The target is a bacterial nucleotidyltransferase domain-containing protein: MLQERWAVACNDFNRIVSHIISTYRPLRIYQWGSLLHPEHFSEISDIDIALEGLSSPDEYFAILGDVMNMSSFPLDIIDLGKVDAETAAFIKQRGKLIYERESD

The starting binder is a nanobody, numbered sequentially: QVQLVESGGGLVQPGGRLRLSCAASGFDFSRSLMQWYRQSPGTERELVAAIFPDGSNADYGDSVKGRFTISRDNAKTTVYLEMNSLKPEDTATYYCSALRNSVSYWGRGTQVTVSS

Here is the predicted structure of the unmutated complex.
Amino acid sequence: MLQERWAVACNDFNRIVSHIISTYRPLRIYQWGSLLHPEHFSEISDIDIALEGLSSPDEYFAILGDVMNMSSFPLDIIDLGKVDAETAAFIKQRGKLIYERESD
Amino acid sequence: QVQLVESGGGLVQPGGRLRLSCAASGFDFSRSLMQWYRQSPGTERELVAAIFPDGSNADYGDSVKGRFTISRDNAKTTVYLEMNSLKPEDTATYYCSALRNSVSYWGRGTQVTVSS
């Protein structure tokens, strides 16, 4: 049951990430939180995403507006440019880099 | 209405222990990243510890690693900071903070003073 919910959350995560990449082209996207660890995934777990390299503050809110209806799981989307450096480092260190924009 | 209320501060001797608590209400605590910060007069606020919403991962500032432990009880909507082997340089106001969707909420702080 929780394993099945975890799998659904992973699918929703992938759809959300694909939309963000194609529409907004951030520098990096990290997966964090309980989605990384099926054994910690619970009925109240979020889909947790962290974004690095957004073009403007308005872009973050546009992303929220776009993706808020793409999953029945709660979302926690963090703009790493808006948190202090130590918090950003914690999220990146304990998270998984899943997308990095190609240079050049 | 969001509230974060710290307690458990006080005066303690070097080498002593304290346990801080932060009672939370008015927001989705179990889905929020919880943090402890501290600030001494004349300095910038520094991150002491952070813990993921489900309690699965925690991290600490270099100056407190091995001495401090962050934990959370989602049923009681409370985050804790266990402080061991306290030093005079740990003297500060300690603040509880919550982060979700890039919005931060802050408590009013509790004073910890380490002095002989």

All structures and binding effects here are predicted by computer, not measured.

Problem: Should histidine in place of the binder's Phe52, proline in place of Ala58 and alanine in place of Arg100 go into affinity maturation?

Solution: No; they seem to undermine predicted binding severely, leaving no reliable pose. Originally, Phe52 rests against target Trp32 and Phe90, Ala58's backbone hydrogen-bonds to target Arg94, and Arg100 pairs with target Asp46. Disturbing any of these could matter.

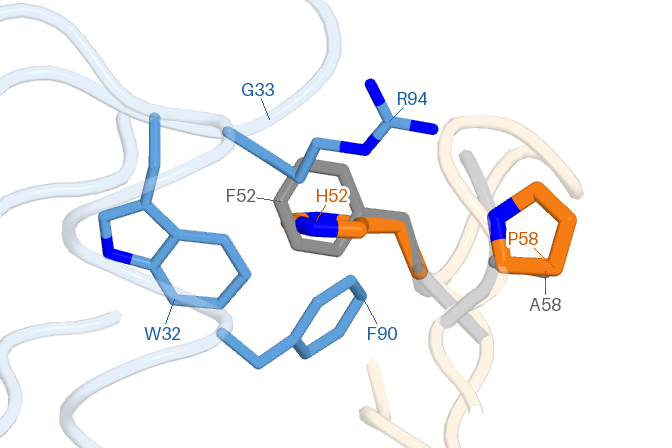
Histidine in place of Phe52 and proline in place of Ala58 are overlaid on the earlier pose (old side chains gray, new orange) near target Trp32, Phe90 and Arg94 (blue). Here and below, any dashes link polar atoms that lie close in one sampled model; the text follows the consensus of the predictions, so the two can differ.

Problem: Do histidines in place of Leu33 and Leu99 improve predicted recognition of the target?

Solution: No, predicted recognition worsens sharply. Leu33 meets target Trp32, Phe90 and Ile91, and Leu99 meets target Ile78 and Val83. Polar rings may suit these hydrophobic patches poorly, though the variant cannot be placed reliably.

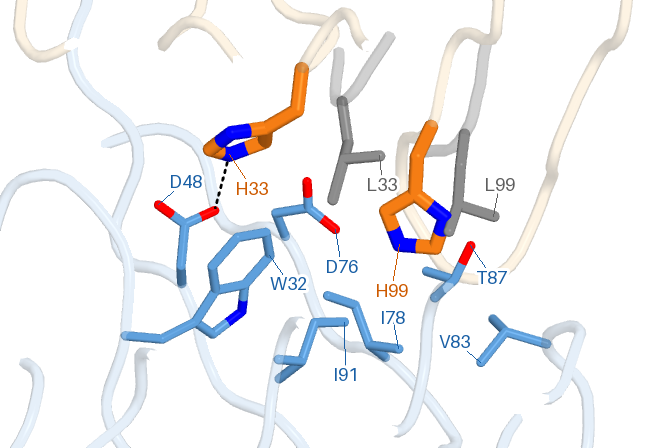
Histidines in place of Leu33 and Leu99 appear with target Trp32, Ile78 and Val83.

Problem: Should I expect valine in place of Phe52, isoleucine in place of Ala58 and phenylalanine in place of Arg100 to leave binding intact, or change it?

Solution: Expect a large change for the worse. No dependable pose emerges, perhaps because Phe52's ring and Arg100's charge are again both missing.

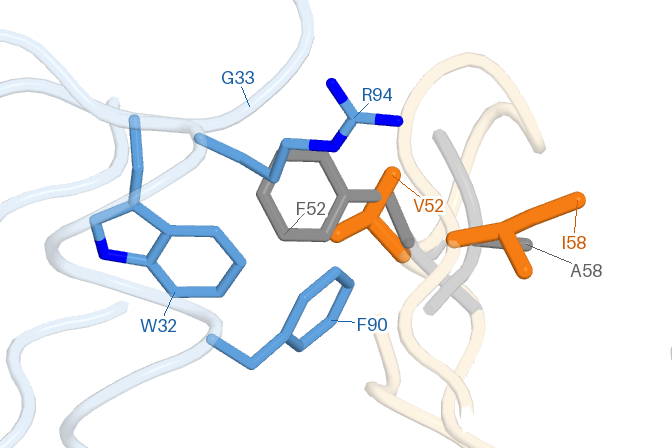
Valine in place of Phe52 and isoleucine in place of Ala58 are overlaid on the earlier pose near target Trp32, Phe90 and Arg94.

Problem: Is glycine in place of Ala50, with lysine in place of Leu99 and serine in place of Asn101, a predicted gain, loss or neutral for binding?

Solution: A large predicted loss, with no convincing pose. The mutations remove Ala50's methyl from beside target Phe90, put a charge where Leu99 meets hydrophobic residues, and shorten Asn101, which hydrogen-bonds to the target backbone. Their effects cannot be separated.

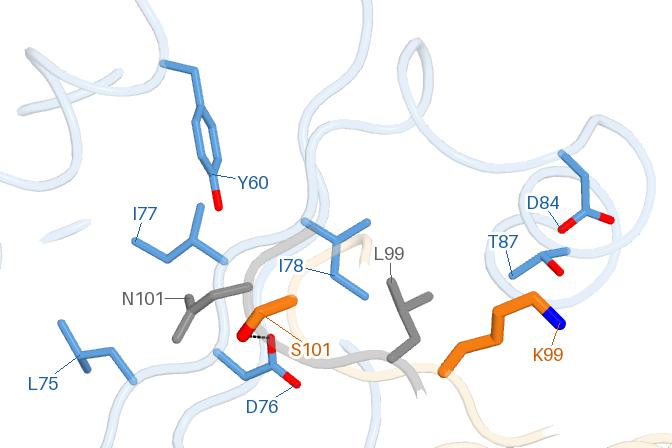
Serine in place of Asn101 and lysine in place of Leu99 appear with target Leu75, Ile77 and Ile78.

Problem: How does predicted affinity change with threonine in place of Ala58 and leucine in place of Asn101?

Solution: Predicted affinity rises, and both mutations carry forward. Leu101 gives up asparagine's hydrogen bonds to the backbone of target Leu75 and Ile77, but keeps its own backbone bonds to target Tyr60 and Asp76 and now lies against Asp76. Thr58 loses the bond to target Arg94 and only grazes target Phe90. The new packing may outweigh these losses, although neither mutation is tested alone.

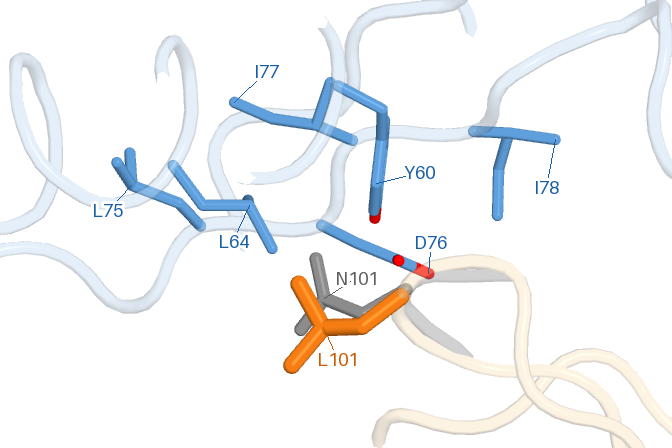
Leucine in place of Asn101 appears with target Tyr60, Leu75 and Asp76.

Problem: With threonine in place of Ser30, histidine in place of Leu99 and threonine in place of Ser102, is predicted binding better, worse or the same as for the best design so far?

Solution: Far worse, and the modelled pose is uncertain. Ser102 sits against target Tyr60 and hydrogen-bonds to the backbone of target Asp79. An extra methyl might crowd it, but His99 could equally be responsible.

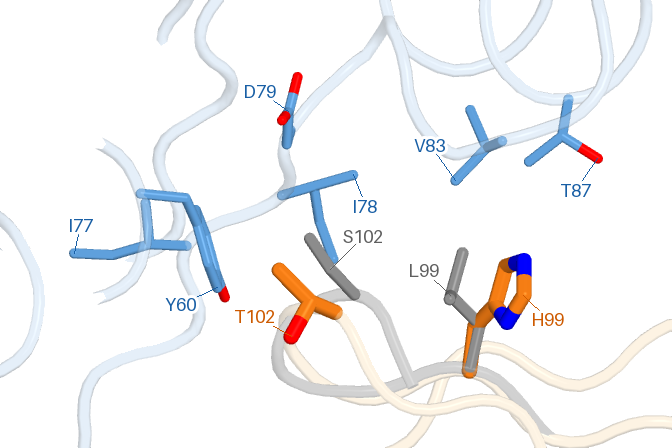
Threonine in place of Ser102 and histidine in place of Leu99 are overlaid on the earlier pose near target Tyr60, Ile78 and Asp79.

Problem: Should threonine in place of Leu99 and aspartate in place of Ser102 go into affinity maturation?

Solution: No; they seem to weaken predicted binding greatly. Aspartate brings negative charge toward target Asp79, so repulsion is plausible, but no trustworthy pose confirms it.

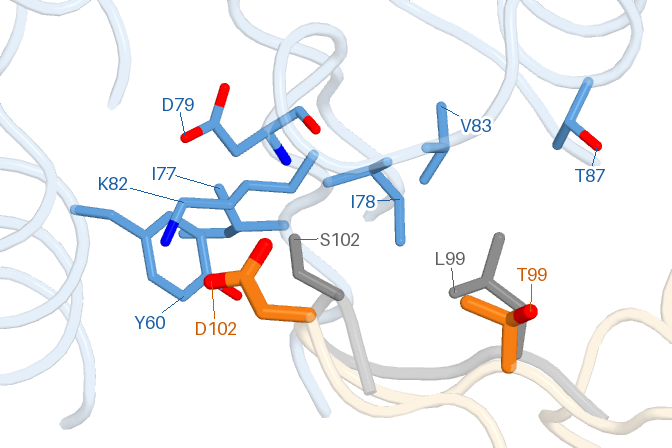
Aspartate in place of Ser102 and threonine in place of Leu99 are overlaid on the earlier pose near target Asp79 and Val83.

Problem: Do isoleucine in place of Arg31 and phenylalanine in place of Asn57 improve predicted recognition?

Solution: No, predicted recognition worsens greatly. Ile31 still touches target Asp46 but loses arginine's salt bridge to it, along with contacts to target Ile44 and Pro74. Phe57 trades a hydrogen bond to target Arg94 for packing against that residue and target His37. Hydrophobic contact apparently cannot replace these polar links.

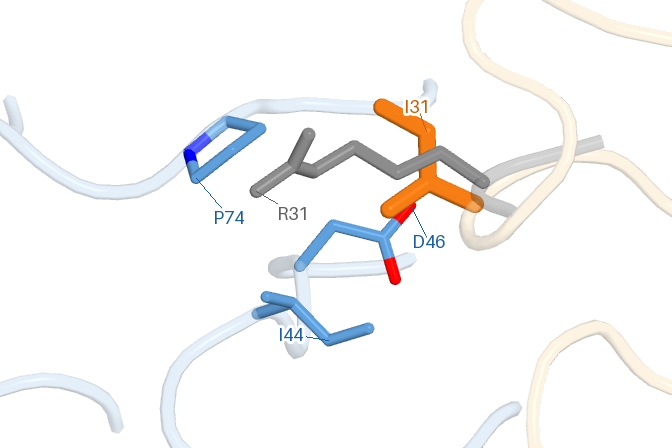
Isoleucine in place of Arg31 appears with target Ile44, Asp46 and Pro74.

Problem: Should I expect serine in place of Phe52, asparagine in place of Asp59 and aspartate in place of Ser102 to preserve binding, or change it?

Solution: Expect a steep decline, with no reliable pose. Phe52 and Asp59 both contact target Phe90 beforehand. Losing the ring and introducing charge near target Asp79 are both plausible causes.

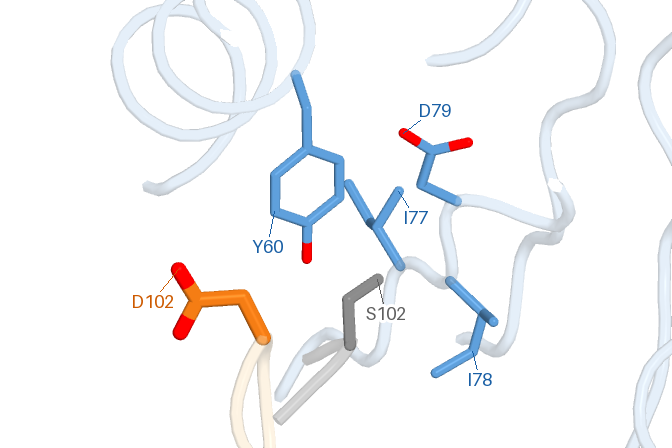
Aspartate in place of Ser102 is overlaid on the earlier pose near target Tyr60 and Asp79.

Problem: Is tyrosine in place of Leu33, with valine in place of Ile51, a predicted gain, loss or neutral?

Solution: A large predicted loss, and placement becomes uncertain. Ile51 merely brushes target Phe90, so the likelier cause is tyrosine overfilling leucine's space beside target Trp32, Phe90 and Ile91.

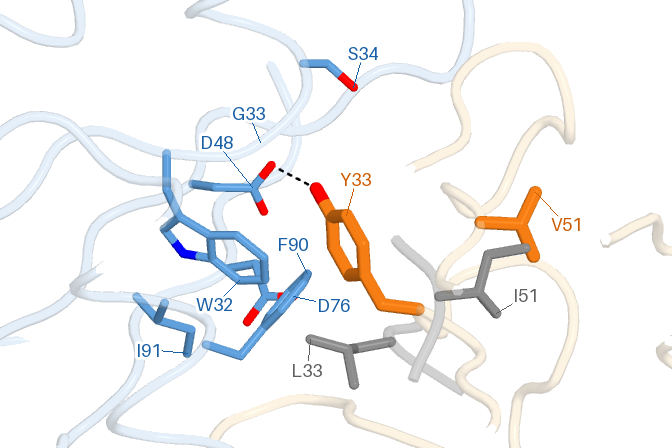
Tyrosine in place of Leu33 and valine in place of Ile51 appear with target Trp32, Phe90 and Ile91.

Problem: How does predicted affinity change with tyrosine in place of Phe52 and arginines in place of Asp54 and Leu101?

Solution: Predicted affinity falls steeply, and the binder shifts. Tyr52 loses phenylalanine's contacts with target Trp32 and Arg94, while Arg101 loses the backbone bonds to target Tyr60 and Asp76. New contacts, including Arg54 against target Ile44, apparently fail to compensate.

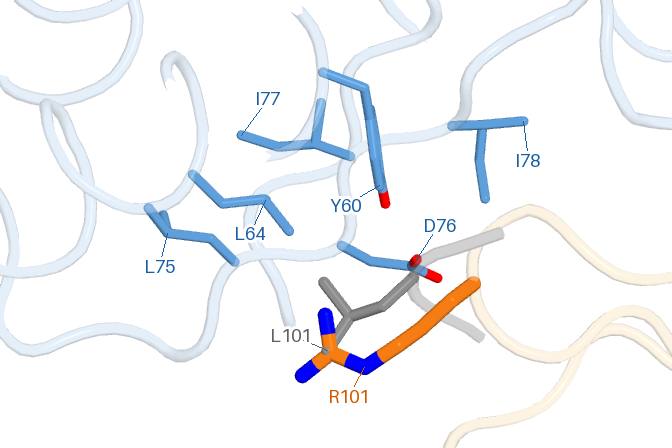
Arginine in place of Leu101 appears with target Tyr60, Leu75 and Asp76.

Problem: With leucine in place of Ser56 and phenylalanine in place of Leu101, is predicted binding better, worse or the same?

Solution: It is predicted to be far worse than for the best design so far. Leu56 still meets target His40, and Phe101 keeps the backbone bonds while adding contact with target Leu75. Binder Ser102 loses its packing against target Tyr60, but the contacts hardly explain so large a drop.

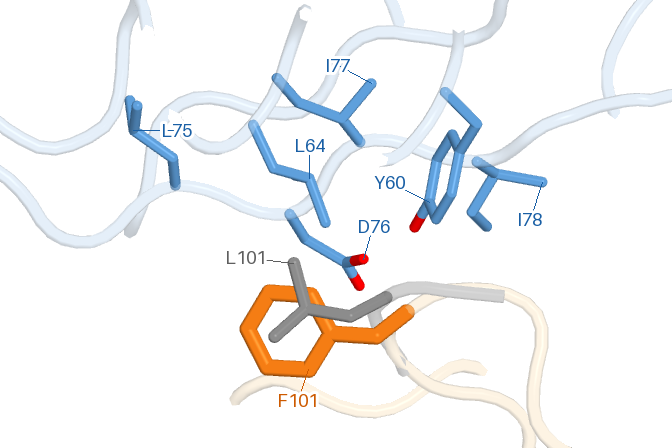
Phenylalanine in place of Leu101 appears with target Tyr60, Leu75 and Asp76.

Problem: Should tyrosine in place of Ser56, valine in place of Thr58 and serine in place of Leu99 go into affinity maturation?

Solution: Yes; they seem to boost predicted binding, and all carry forward. Tyr56 stays against target His40, Val58 makes no lasting contact, and Ser99 gives up leucine's packing against target Ile78 and Val83. Elsewhere, binder Tyr37 engages target Glu86 and binder Leu47 reaches target Phe90, while binder Arg31 and Leu33 lose some packing. The benefit may come from these new framework contacts, but no single mutation can be credited.

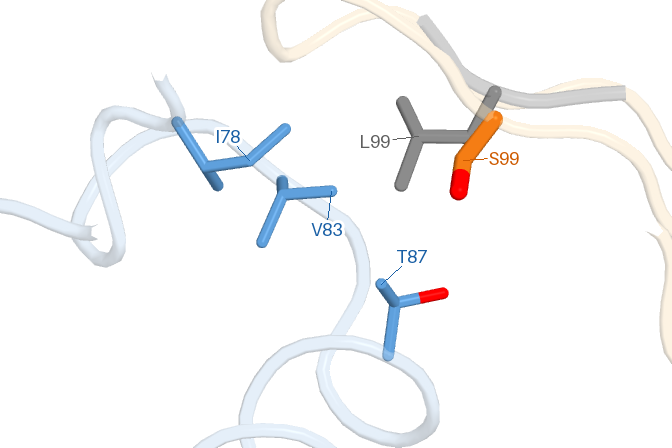
Serine in place of Leu99 appears with target Ile78, Val83 and Thr87.

Problem: Do valine in place of Phe52 and alanine in place of Ser102 improve predicted recognition?

Solution: No, predicted recognition worsens sharply, leaving no credible pose. Valine probably cannot span target Trp32 and Phe90, and alanine lacks the hydroxyl that suits Ser102's hydrogen bonding with target Tyr60 and Asp79.

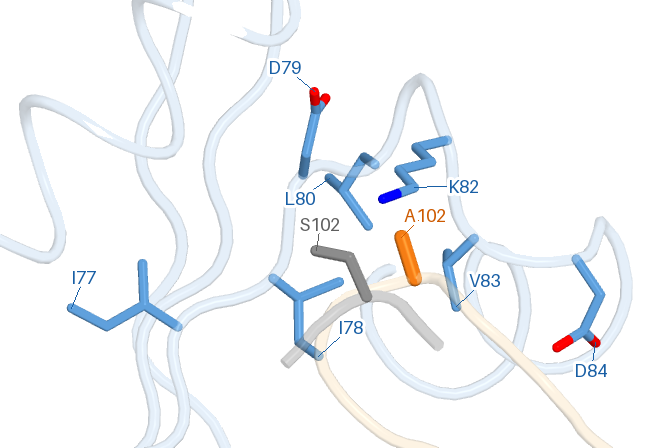
Alanine in place of Ser102 is overlaid on the earlier pose near target Asp79 and Lys82.

Problem: Should I expect methionine in place of Phe52, arginine in place of Pro53 and lysine in place of Ser102 to leave binding intact, or change it?

Solution: Expect much weaker binding, without a settled pose. Pro53 only skims target Asp46 but may shape its loop. Losing Phe52's ring or Ser102's compact hydroxyl could also contribute.

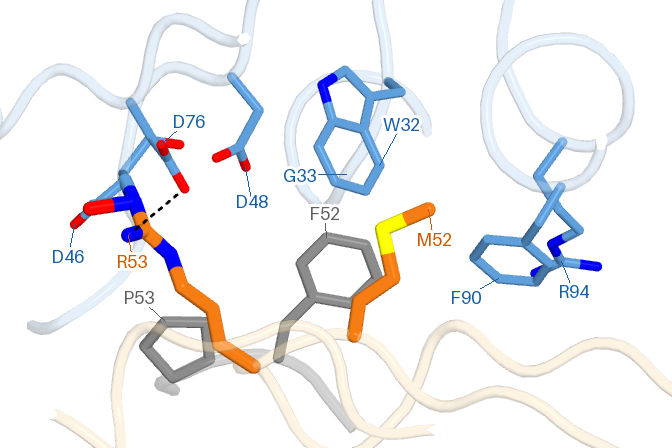
Methionine in place of Phe52 and arginine in place of Pro53 appear with target Trp32, Asp46 and Phe90.

Problem: Is serine in place of Tyr56, with leucines in place of Asn57 and Ser99, a predicted gain, loss or neutral?

Solution: A large predicted loss. Ser56 still touches target His40 and Leu99 regains target Ile78 and Val83, but binder positions 54 and 57 lose their hydrogen bonds to target Ser34. Binder Tyr37 also returns from target Glu86 to Asp84 and Thr87. Either rearrangement may explain this round.

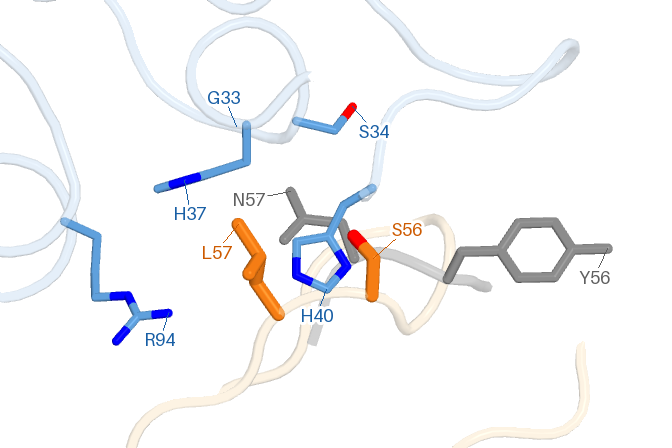
Leucine in place of Asn57 and serine in place of Tyr56 appear with target Ser34, His37 and His40.

The best design overall carries Tyr56, Val58, Ser99 and Leu101, and is predicted to bind far better than the start: QVQLVESGGGLVQPGGRLRLSCAASGFDFSRSLMQWYRQSPGTERELVAAIFPDGYNVDYGDSVKGRFTISRDNAKTTVYLEMNSLKPEDTATYYCSASRLSVSYWGRGTQVTVSS

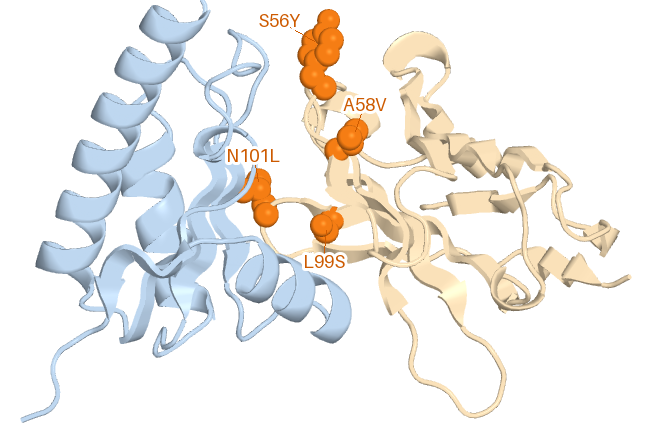
The final complex shows the target in pale blue and the binder in pale orange, with mutated side chains as orange spheres.

The predictions favor hydrophobic Leu33 and Phe52 on the binder against target Trp32 and Phe90, leucine at 101 with its backbone bonded to target Tyr60 and Asp76, and a small hydroxyl at 102 beside target Asp79. Around these, they favor salt bridges from Arg31 to target Asp46 and from Asp59 to target Arg94, hydrogen bonds from Asp54 and Asn57 to target Ser34, and Tyr37 against target Glu86. Tyr56, Val58 and Ser99 are favored as a set, so position 99 need not be hydrophobic. The predictions disfavor replacing binder Arg31, Leu33, Phe52, Arg100 or Ser102, or putting arginine or phenylalanine at 101, though each warning rests on combined mutations.